# Fitting a minibinder to an acidic site on an immunity protein

How can a small protein grip a surface crowded with carboxylates? These groups are well solvated, so a binder that covers them must replace the water they lose with hydrogen bonds or salt bridges, while also fitting the rings and small residues between them. The target here is a contact-dependent growth inhibition system immunity protein from unclassified Jatrophihabitans.

Target sequence, possibly one domain of the protein: MKDFKALENLLAGYLHEDWRDEYESAWSAIRDFALSEPTHAPALGAEVHDLLERFSDEDDAVVAQFLTSDLGLGYAAEADGWGSYREWLLAVADQVDELLRGQPPEPPDRPRSGSAQV

Starting minibinder, 73 residues: SIEEKLFKSFVKYAIKKPLPPYPVAFYLKQEDEELGKIAKKVAAKYIKKRKELGRPLTEEELEEIVKEVLKEQ

Predicted complex (target, then binder):
């Protein structure tokens, strides 16, 4: 699949199966992506919205399966208290967009992950 | 050689221009799917070794990981 390269870069590269060995939280991984990937990070928001439109008629489990099987996600958003992978993806897109606007390193509007220390 | 390509890519991106190891494998996958699969194994061993040592790997330590992964192929 040639779509979703920025999202795949985030998921397979940063929130991969061993992500807990590199990051204290999902937010620290997302922040590292935004700071380390100047080509991919700006495209993430549009890709999230395109994915959610593509899967608009599907159960969230179908979205979760696509993220894990096709895009390499190793992070378990539902186990971490998110109501759905859709909700989680929208929050990720917002966080990355805020980071690219040069917002402070503290999380601006995420539920309860806390601040990443870098 | 495949060994040389893997070693140079990880040195260039994971040591000198510090990216995490898994993104290096992602970029190699874009060039060659099979190379990306091998690089992912290098990335996983790199992370595990870095965690064991409590410090970044040296180039020699990275080279040993690359050789180990290629023997397993």
């Amino acid at each position: 699949m040639k779509d979703f390269k920025a999202l795949e870069n985030l998921l397979a590269g940063y929130l991969h199966e061993d992500w807990r060995d590199e990051y204290e939280s999902a937010w620290s991984a997302i922040r590292d992506f935004a700071l380390s990937e100047p080509t991919h990070a700006p495209a993430l928001g549009a890709e999230v919205h395109d994915l959610l439109e593509r899967f608009s008629d599907e159960d969230d489990a179908v979205v979760a399966q696509f993220l894990t099987s096709d895009l390499g996600l190793g992070y378990a958003a539902e186990a971490d208290g998110w109501g759905s992978y859709r909700e989680w993806l929208l929050a990720v897109a917002d966080q990355v967009d805020e980071l690219l606007r040069g917002q402070p390193p503290e999380p601006p509007d995420r539920p309860r992950s806390g601040s990443a220390q870098v | 050689s495949i060994e040389e390509k893997l070693f140079k890519s990880f040195v260039k991106y994971a040591i000198k221009k510090p990216l995490p190891p898994y993104p290096v494998a992602f970029y190699l996958k874009q060039e060659d799917e099979e190379l990306g699969k091998i690089a992912k194994k290098v990335a996983a061993k790199y992370i595990k070794k870095r965690k064991e040592l409590g410090r970044p790997l040296t180039e020699e330590e990275l080279e040993e990981i690359v050789k180990e992964v290629l023997k397993e192929q």

The binder meets the target through a loop carrying L19 and P20, helix 2 (contacts from Y22 to Q30) and helix 3 (K40 to K51). Every structure and effect on binding described here comes from computation rather than experiment. Each variant is made from, and compared with, the working design, meaning the best so far.

## P20H + Y27T

What happens when P20H + Y27T alters both the loop and helix 2?

The variant ranks far worse, and the starting design stays. Binder P20 rests against target Y14, while binder Y27 contacts and hydrogen-bonds to target E37 and H40. Threonine probably cannot reach as far as tyrosine, but the variant has no reliable modelled placement, and either substitution could be responsible.

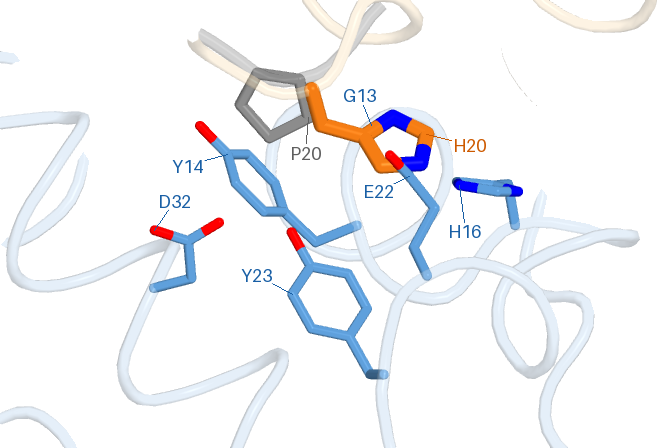
P20H overlaid on the earlier pose near target G13, Y14 and H16, with the old side chain gray, the new one orange and target residues blue. These views use one predicted model apiece and draw its polar contacts as dashes; a bond that most other predictions lack is treated as absent in the text.

## K40R

Does K40R, exchanging one positive side chain for another, matter?

It ranks better and enters the working design. Binder R40 keeps the lysine's salt bridge to target E17, and also lies against target A12 and hydrogen-bonds to its backbone. Arginine's broad guanidinium group plausibly serves both partners at once. Elsewhere, binder Y27 gains a hydrogen bond to target N9.

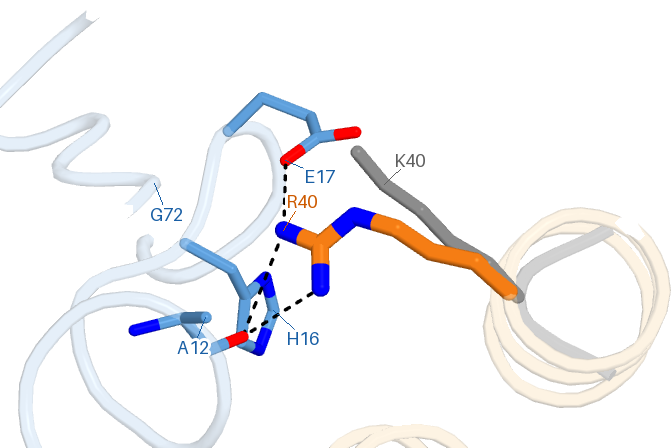
K40R beside target A12, H16 and E17.

## Y22F + Y27P + K29G

How does helix 2 respond to Y22F + Y27P + K29G?

The calculation strongly disfavors the set and cannot place the binder confidently. The substitutions remove the groups that hydrogen-bond to target D18, N9, E37 and H40, along with the charge paired with target E8. Proline and glycine may also destabilize the helix itself.

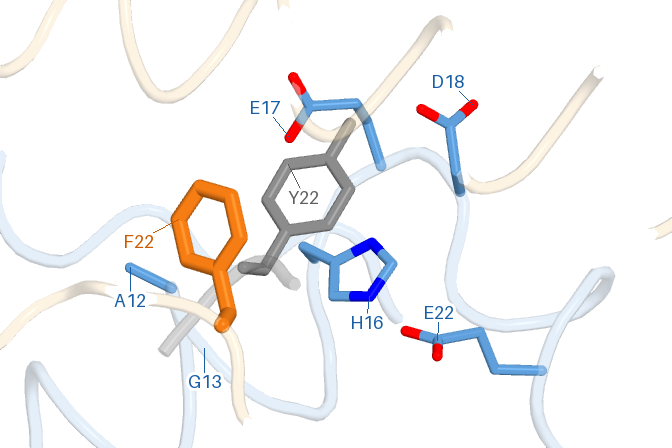
Y22F overlaid on the earlier pose, near target G13, H16 and D18.

## Y27R

What does Y27R do beside the target's acidic E37?

It ranks far lower, with no dependable docking. Arginine could in principle pair with that glutamate, but the tyrosine supplies a ring against target E37 and H40 and hydrogen bonds to both and to N9. This single substitution suggests that the fit of tyrosine matters more here than complementary charge.

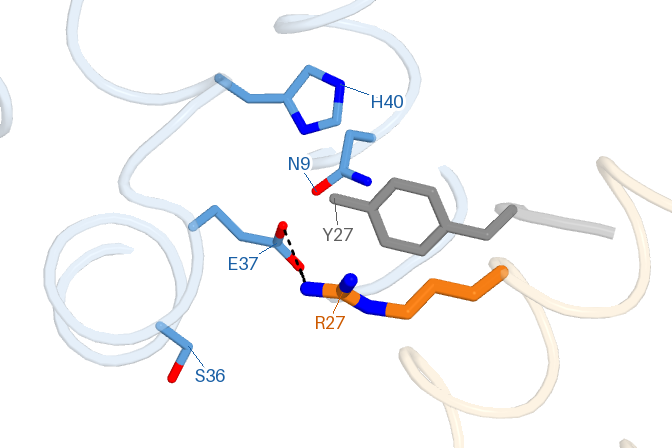
Y27R among target N9, S36, E37 and H40.

## P23R + F26Y + K51R

What follows from the larger side chains of P23R + F26Y + K51R?

They are predicted to be very harmful, and the bound arrangement becomes uncertain. Binder P23 sits against target G13 and Y14, where arginine may lack room. The contacts of binder F26 with target E8, N9 and H40, or the bridge from binder K51 to target D21, could also suffer.

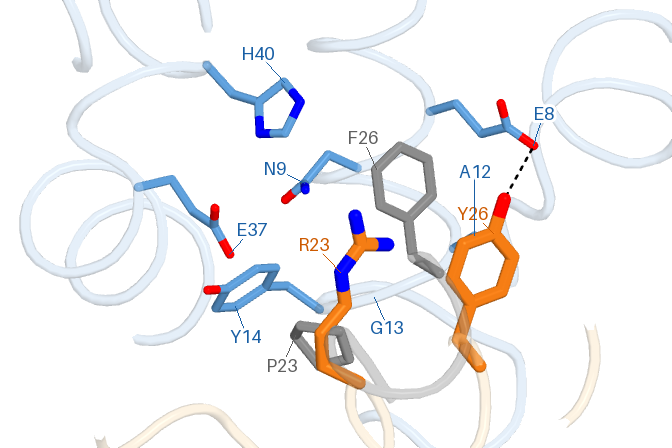
P23R + F26Y near target E8, N9, G13, Y14 and H40.

## P20K + F26K

How does the added positive charge of P20K + F26K fare?

The pair ranks far worse and yields no trustworthy complex. Binder P20 and F26 offer compact, nonpolar rings to target Y14 and to target E8, N9 and H40, respectively. Flexible lysines probably replace those surfaces poorly, even on an acidic target.

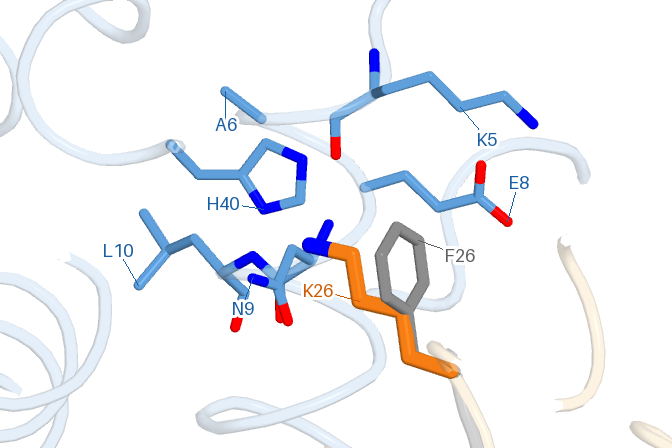
F26K overlaid on the earlier pose, near target K5, E8, N9 and H40.

## R40S + R50K

What if R40S + R50K replaces both interface arginines of helix 3?

This variant is heavily disfavored. Binder S40 gives up target A12 and E17, and K50 does not hold the bridge to target E22. Binder Y22 also stops pressing on target D18, and binder Y27 loses its hydrogen bond to target N9. Serine is probably too short, though the two effects cannot be separated.

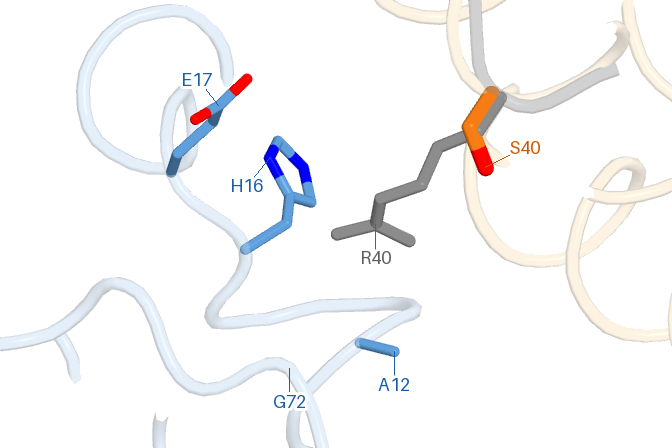
R40S beside target A12, H16 and E17.

## P20L + P21F + K51E

Where does P20L + P21F + K51E rank?

Far below the working design, with its position on the target unresolved. Binder P20 leans on target Y14 and binder P21 only grazes target E22, but these adjacent prolines may shape the entry into helix 2. K51E also puts a like charge where lysine pairs with target D21.

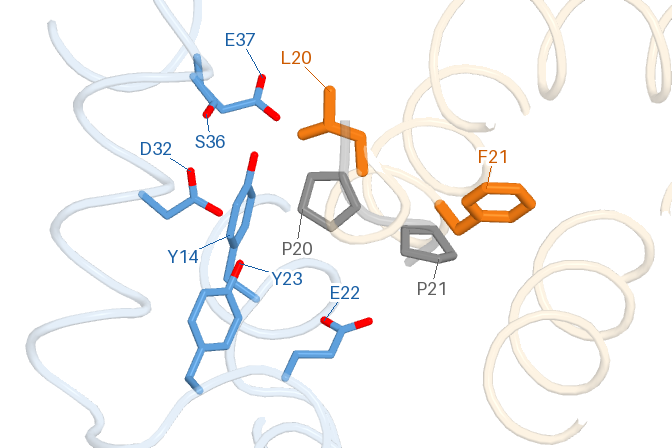
P20L + P21F near target Y14, E22 and Y23.

## P20L + P21G + R50Y

And how does P20L + P21G + R50Y compare?

It too ranks far worse, and no convincing placement emerges. Replacing both prolines may loosen the backbone facing target Y14, while tyrosine cannot reproduce binder R50's salt bridge to target E22. Neither explanation is tested alone.

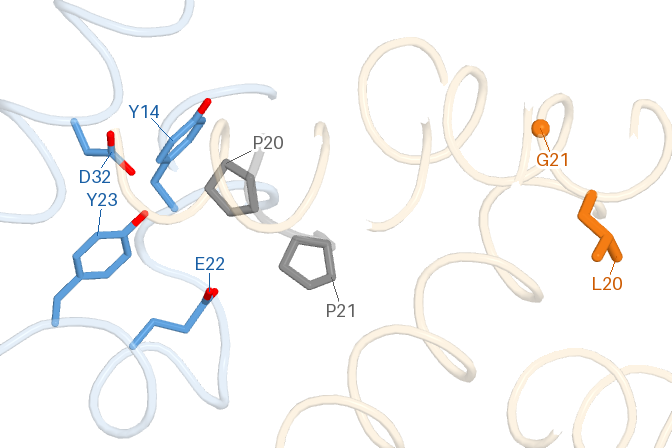
P20L + P21G overlaid on the earlier pose, near target Y14, E22 and Y23.

## P20F + Y27H + R40H

What do the new rings of P20F + Y27H + R40H bring?

The prediction is that they are very harmful, leaving the docking in doubt. Histidine is shorter than either residue it replaces and is usually uncharged, so it may miss target E37 from binder position 27 and target E17 from position 40. Phenylalanine may also crowd target Y14.

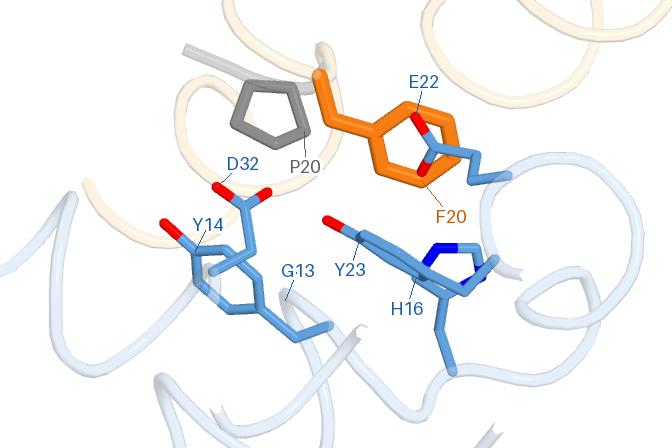
P20F overlaid on the earlier pose, near target G13, Y14 and H16.

## L19R + Y27E + A44I

How does the calculation treat L19R + Y27E + A44I?

It strongly disfavors the variant and settles on no reliable complex. Binder L19 and A44 only brush the target beforehand. Y27E is a plausible suspect, since it removes a well-connected ring and puts negative charge near target E37, but the other substitutions may contribute.

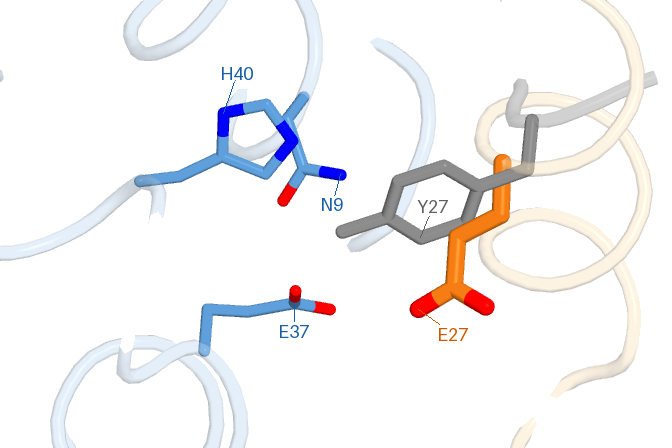
Y27E beside target N9, E37 and H40.

## F26W + I47V + R50K

What comes of the conservative exchanges F26W + I47V + R50K?

The variant ranks higher, and all three are carried forward. Binder W26 keeps the contacts with target E8, N9 and H40, extends to target K5 and hydrogen-bonds to E8, something an indole NH can do and a phenyl ring cannot. Binder V47 still meets target D21 and E22, while K50 has no steady partner in this model.

Elsewhere, binder R40 gains a hydrogen bond to target H16 and a bridge to D18, and binder L19 settles against target S36. Binder Y22 loses target G13 and D18. Tryptophan is an appealing explanation for the net gain, but its effect is not isolated.

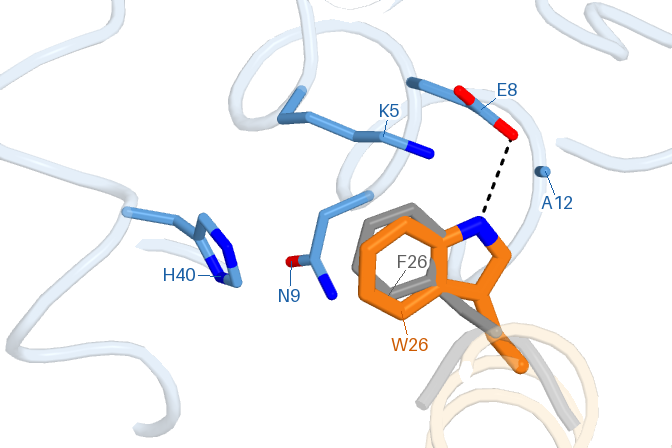
F26W among target K5, E8, N9 and H40.

## P23A + L57P

What happens when P23A + L57P removes one proline and adds another?

The pair is predicted to be helpful and joins the working design. Binder A23 remains against target G13 and Y14 and adds a backbone-to-backbone hydrogen bond with G13. Alanine has the amide hydrogen that proline lacks, which may explain the new bond.

Binder Y22 regains target G13 and its hydrogen bond to D18, and also reaches E17, while binder L19 and R40 lose their recent additions. Binder loop position 57 has no lasting target contact before or after, though an indirect contribution is possible.

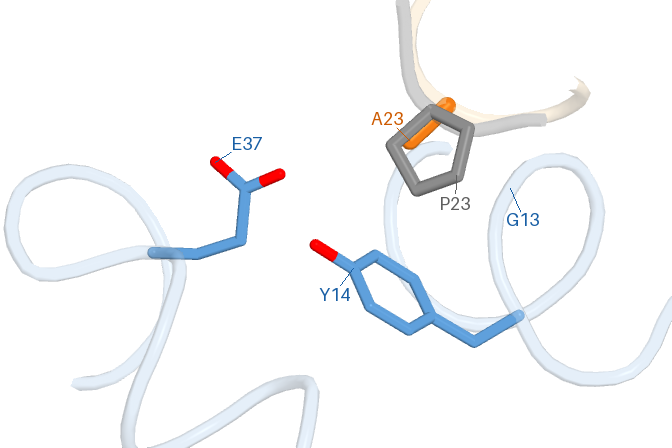
P23A beside target G13, Y14 and E37.

## Y22L + A44S + K50H

How does Y22L + A44S + K50H fare?

It ranks far lower. Binder L22 still touches target G13 and H16 but loses E17 and D18. Neither S44 nor H50 holds a target contact, whereas binder K50 does bridge to target E22 in the working design. The hydrogen bonds from binder A23 and R40 to the target backbone also disappear, suggesting a poorer fit across the patch.

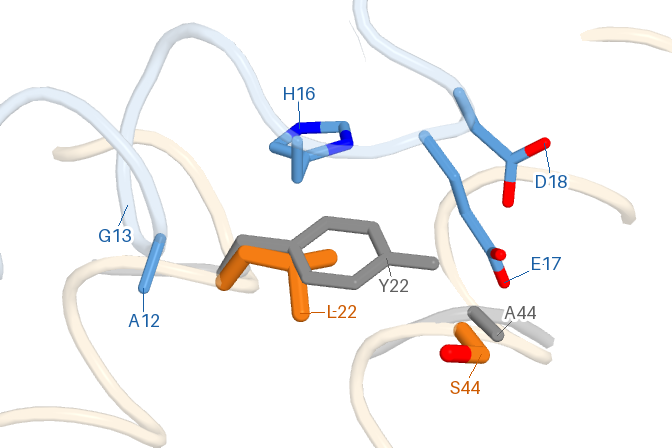
Y22L + A44S near target G13, H16, E17 and D18.

## Q30K

What does Q30K change by making a polar contact charged?

It is predicted to be very harmful. Binder position 30 trades a hydrogen bond to target K5 for a salt bridge to E8, and the binder shifts. Its P20, Y22 and W26 find new packing, but Y22 loses target E17 and the hydrogen bond to D18, and binder A23 loses its bond to target G13. The new bridge apparently comes at the cost of a better overall alignment.

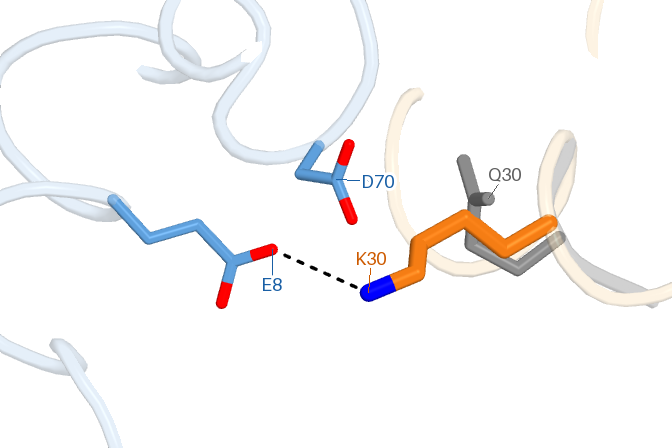
Q30K near target E8 and D70, with the old binder overlaid on the new pose.

## L19R + Y22K + R40K

What is the effect of L19R + Y22K + R40K?

The calculation disfavors it by a wide margin. Binder R19 bridges to target E37 and bonds to the S36 backbone, and binder K22 pairs with target E17 and D18. Yet K22 loses target G13, and binder K40 has no steady partner. Binder A23 and W26 lose their hydrogen bonds, and V47 leaves target E22. New charge pairs seem unable to repay the lost close fit.

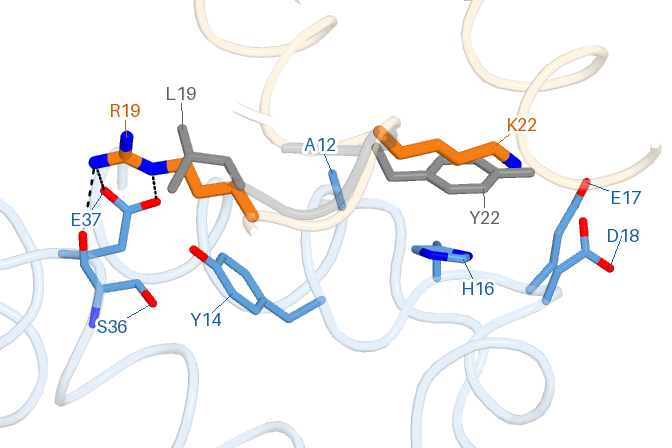
Y22K + L19R near target H16, E17, D18, S36 and E37.

## K29R + R40L + A44T

Where does K29R + R40L + A44T stand?

It ranks worse. Binder R29 preserves the bridge to target E8, and T44, like alanine, merely skims target D18. The clearest loss is at binder L40, which can neither bond to target A12 nor pair with E17, making it the likeliest cause. Binder Y22's contact with target E17 and binder A23's backbone bond also go.

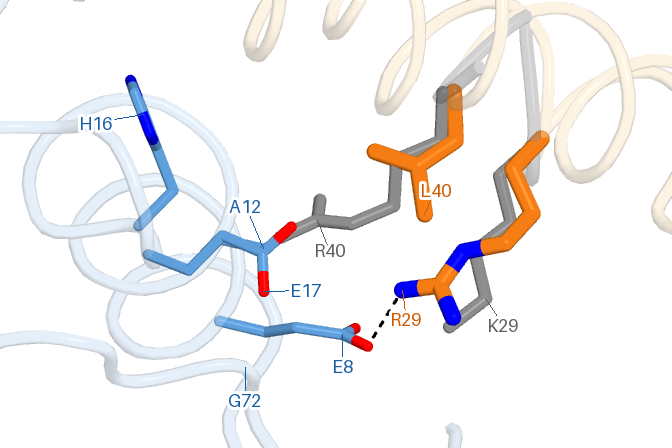
R40L + K29R near target E8, A12 and E17.

## Y22F + A44L

What does the more hydrophobic pair Y22F + A44L do?

It ranks lower. Binder F22 keeps target G13 and H16 but loses E17 and D18, while L44 makes only glancing contact with D18. Binder A23 parts from target G13, and binder R40 loses its bridge to target E17. The tyrosine hydroxyl may help seat this whole region, although the bulkier leucine could share the blame.

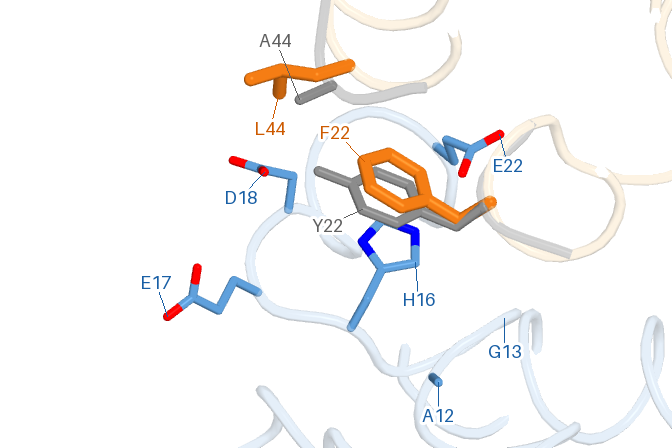
Y22F + A44L near target G13, H16, E17 and D18.

## What this target wants from a binder

The best design overall carries P23A + F26W + K40R + I47V + R50K + L57P. It ranks far higher than the start, and its interface is predicted with confidence.

Final sequence: SIEEKLFKSFVKYAIKKPLPPYAVAWYLKQEDEELGKIARKVAAKYVKKKKELGRPPTEEELEEIVKEVLKEQ

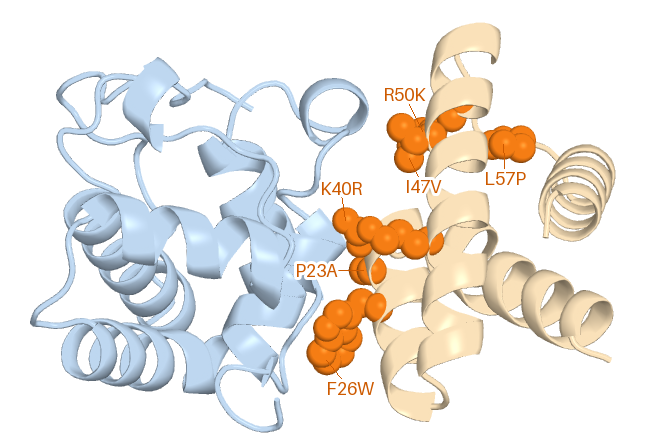
The final complex, with the target pale blue, the binder pale orange and side chains that differ from the start shown as orange spheres.

The predictions favor aromatic side chains on binder helix 2 that both pack and hydrogen-bond: Y22 at target G13 and H16 to D18, W26 around target E8, and Y27 at target E37 and H40. Among them, a small binder A23 meets the backbone of target G13, with binder P20 against target Y14. On the same helix, K29 pairs with target E8 and neutral Q30 bonds to target K5.

On helix 3, they favor arginine at position 40, linking target A12 and E17. Binder V47, K50 and K51 cover target D21 and E22 with modest nonpolar bulk and positive charge.

The calculation disfavors trading the interface rings for charged side chains, making binder position 30 a lysine, and sets that replace P20 or R40 or put helix breakers in the middle of helix 2. Only positions 27, 30 and 40 are tested singly, so the other preferences are more tentative. On this acidic site, positive charge appears useful only where it preserves the surrounding packing and hydrogen bonds.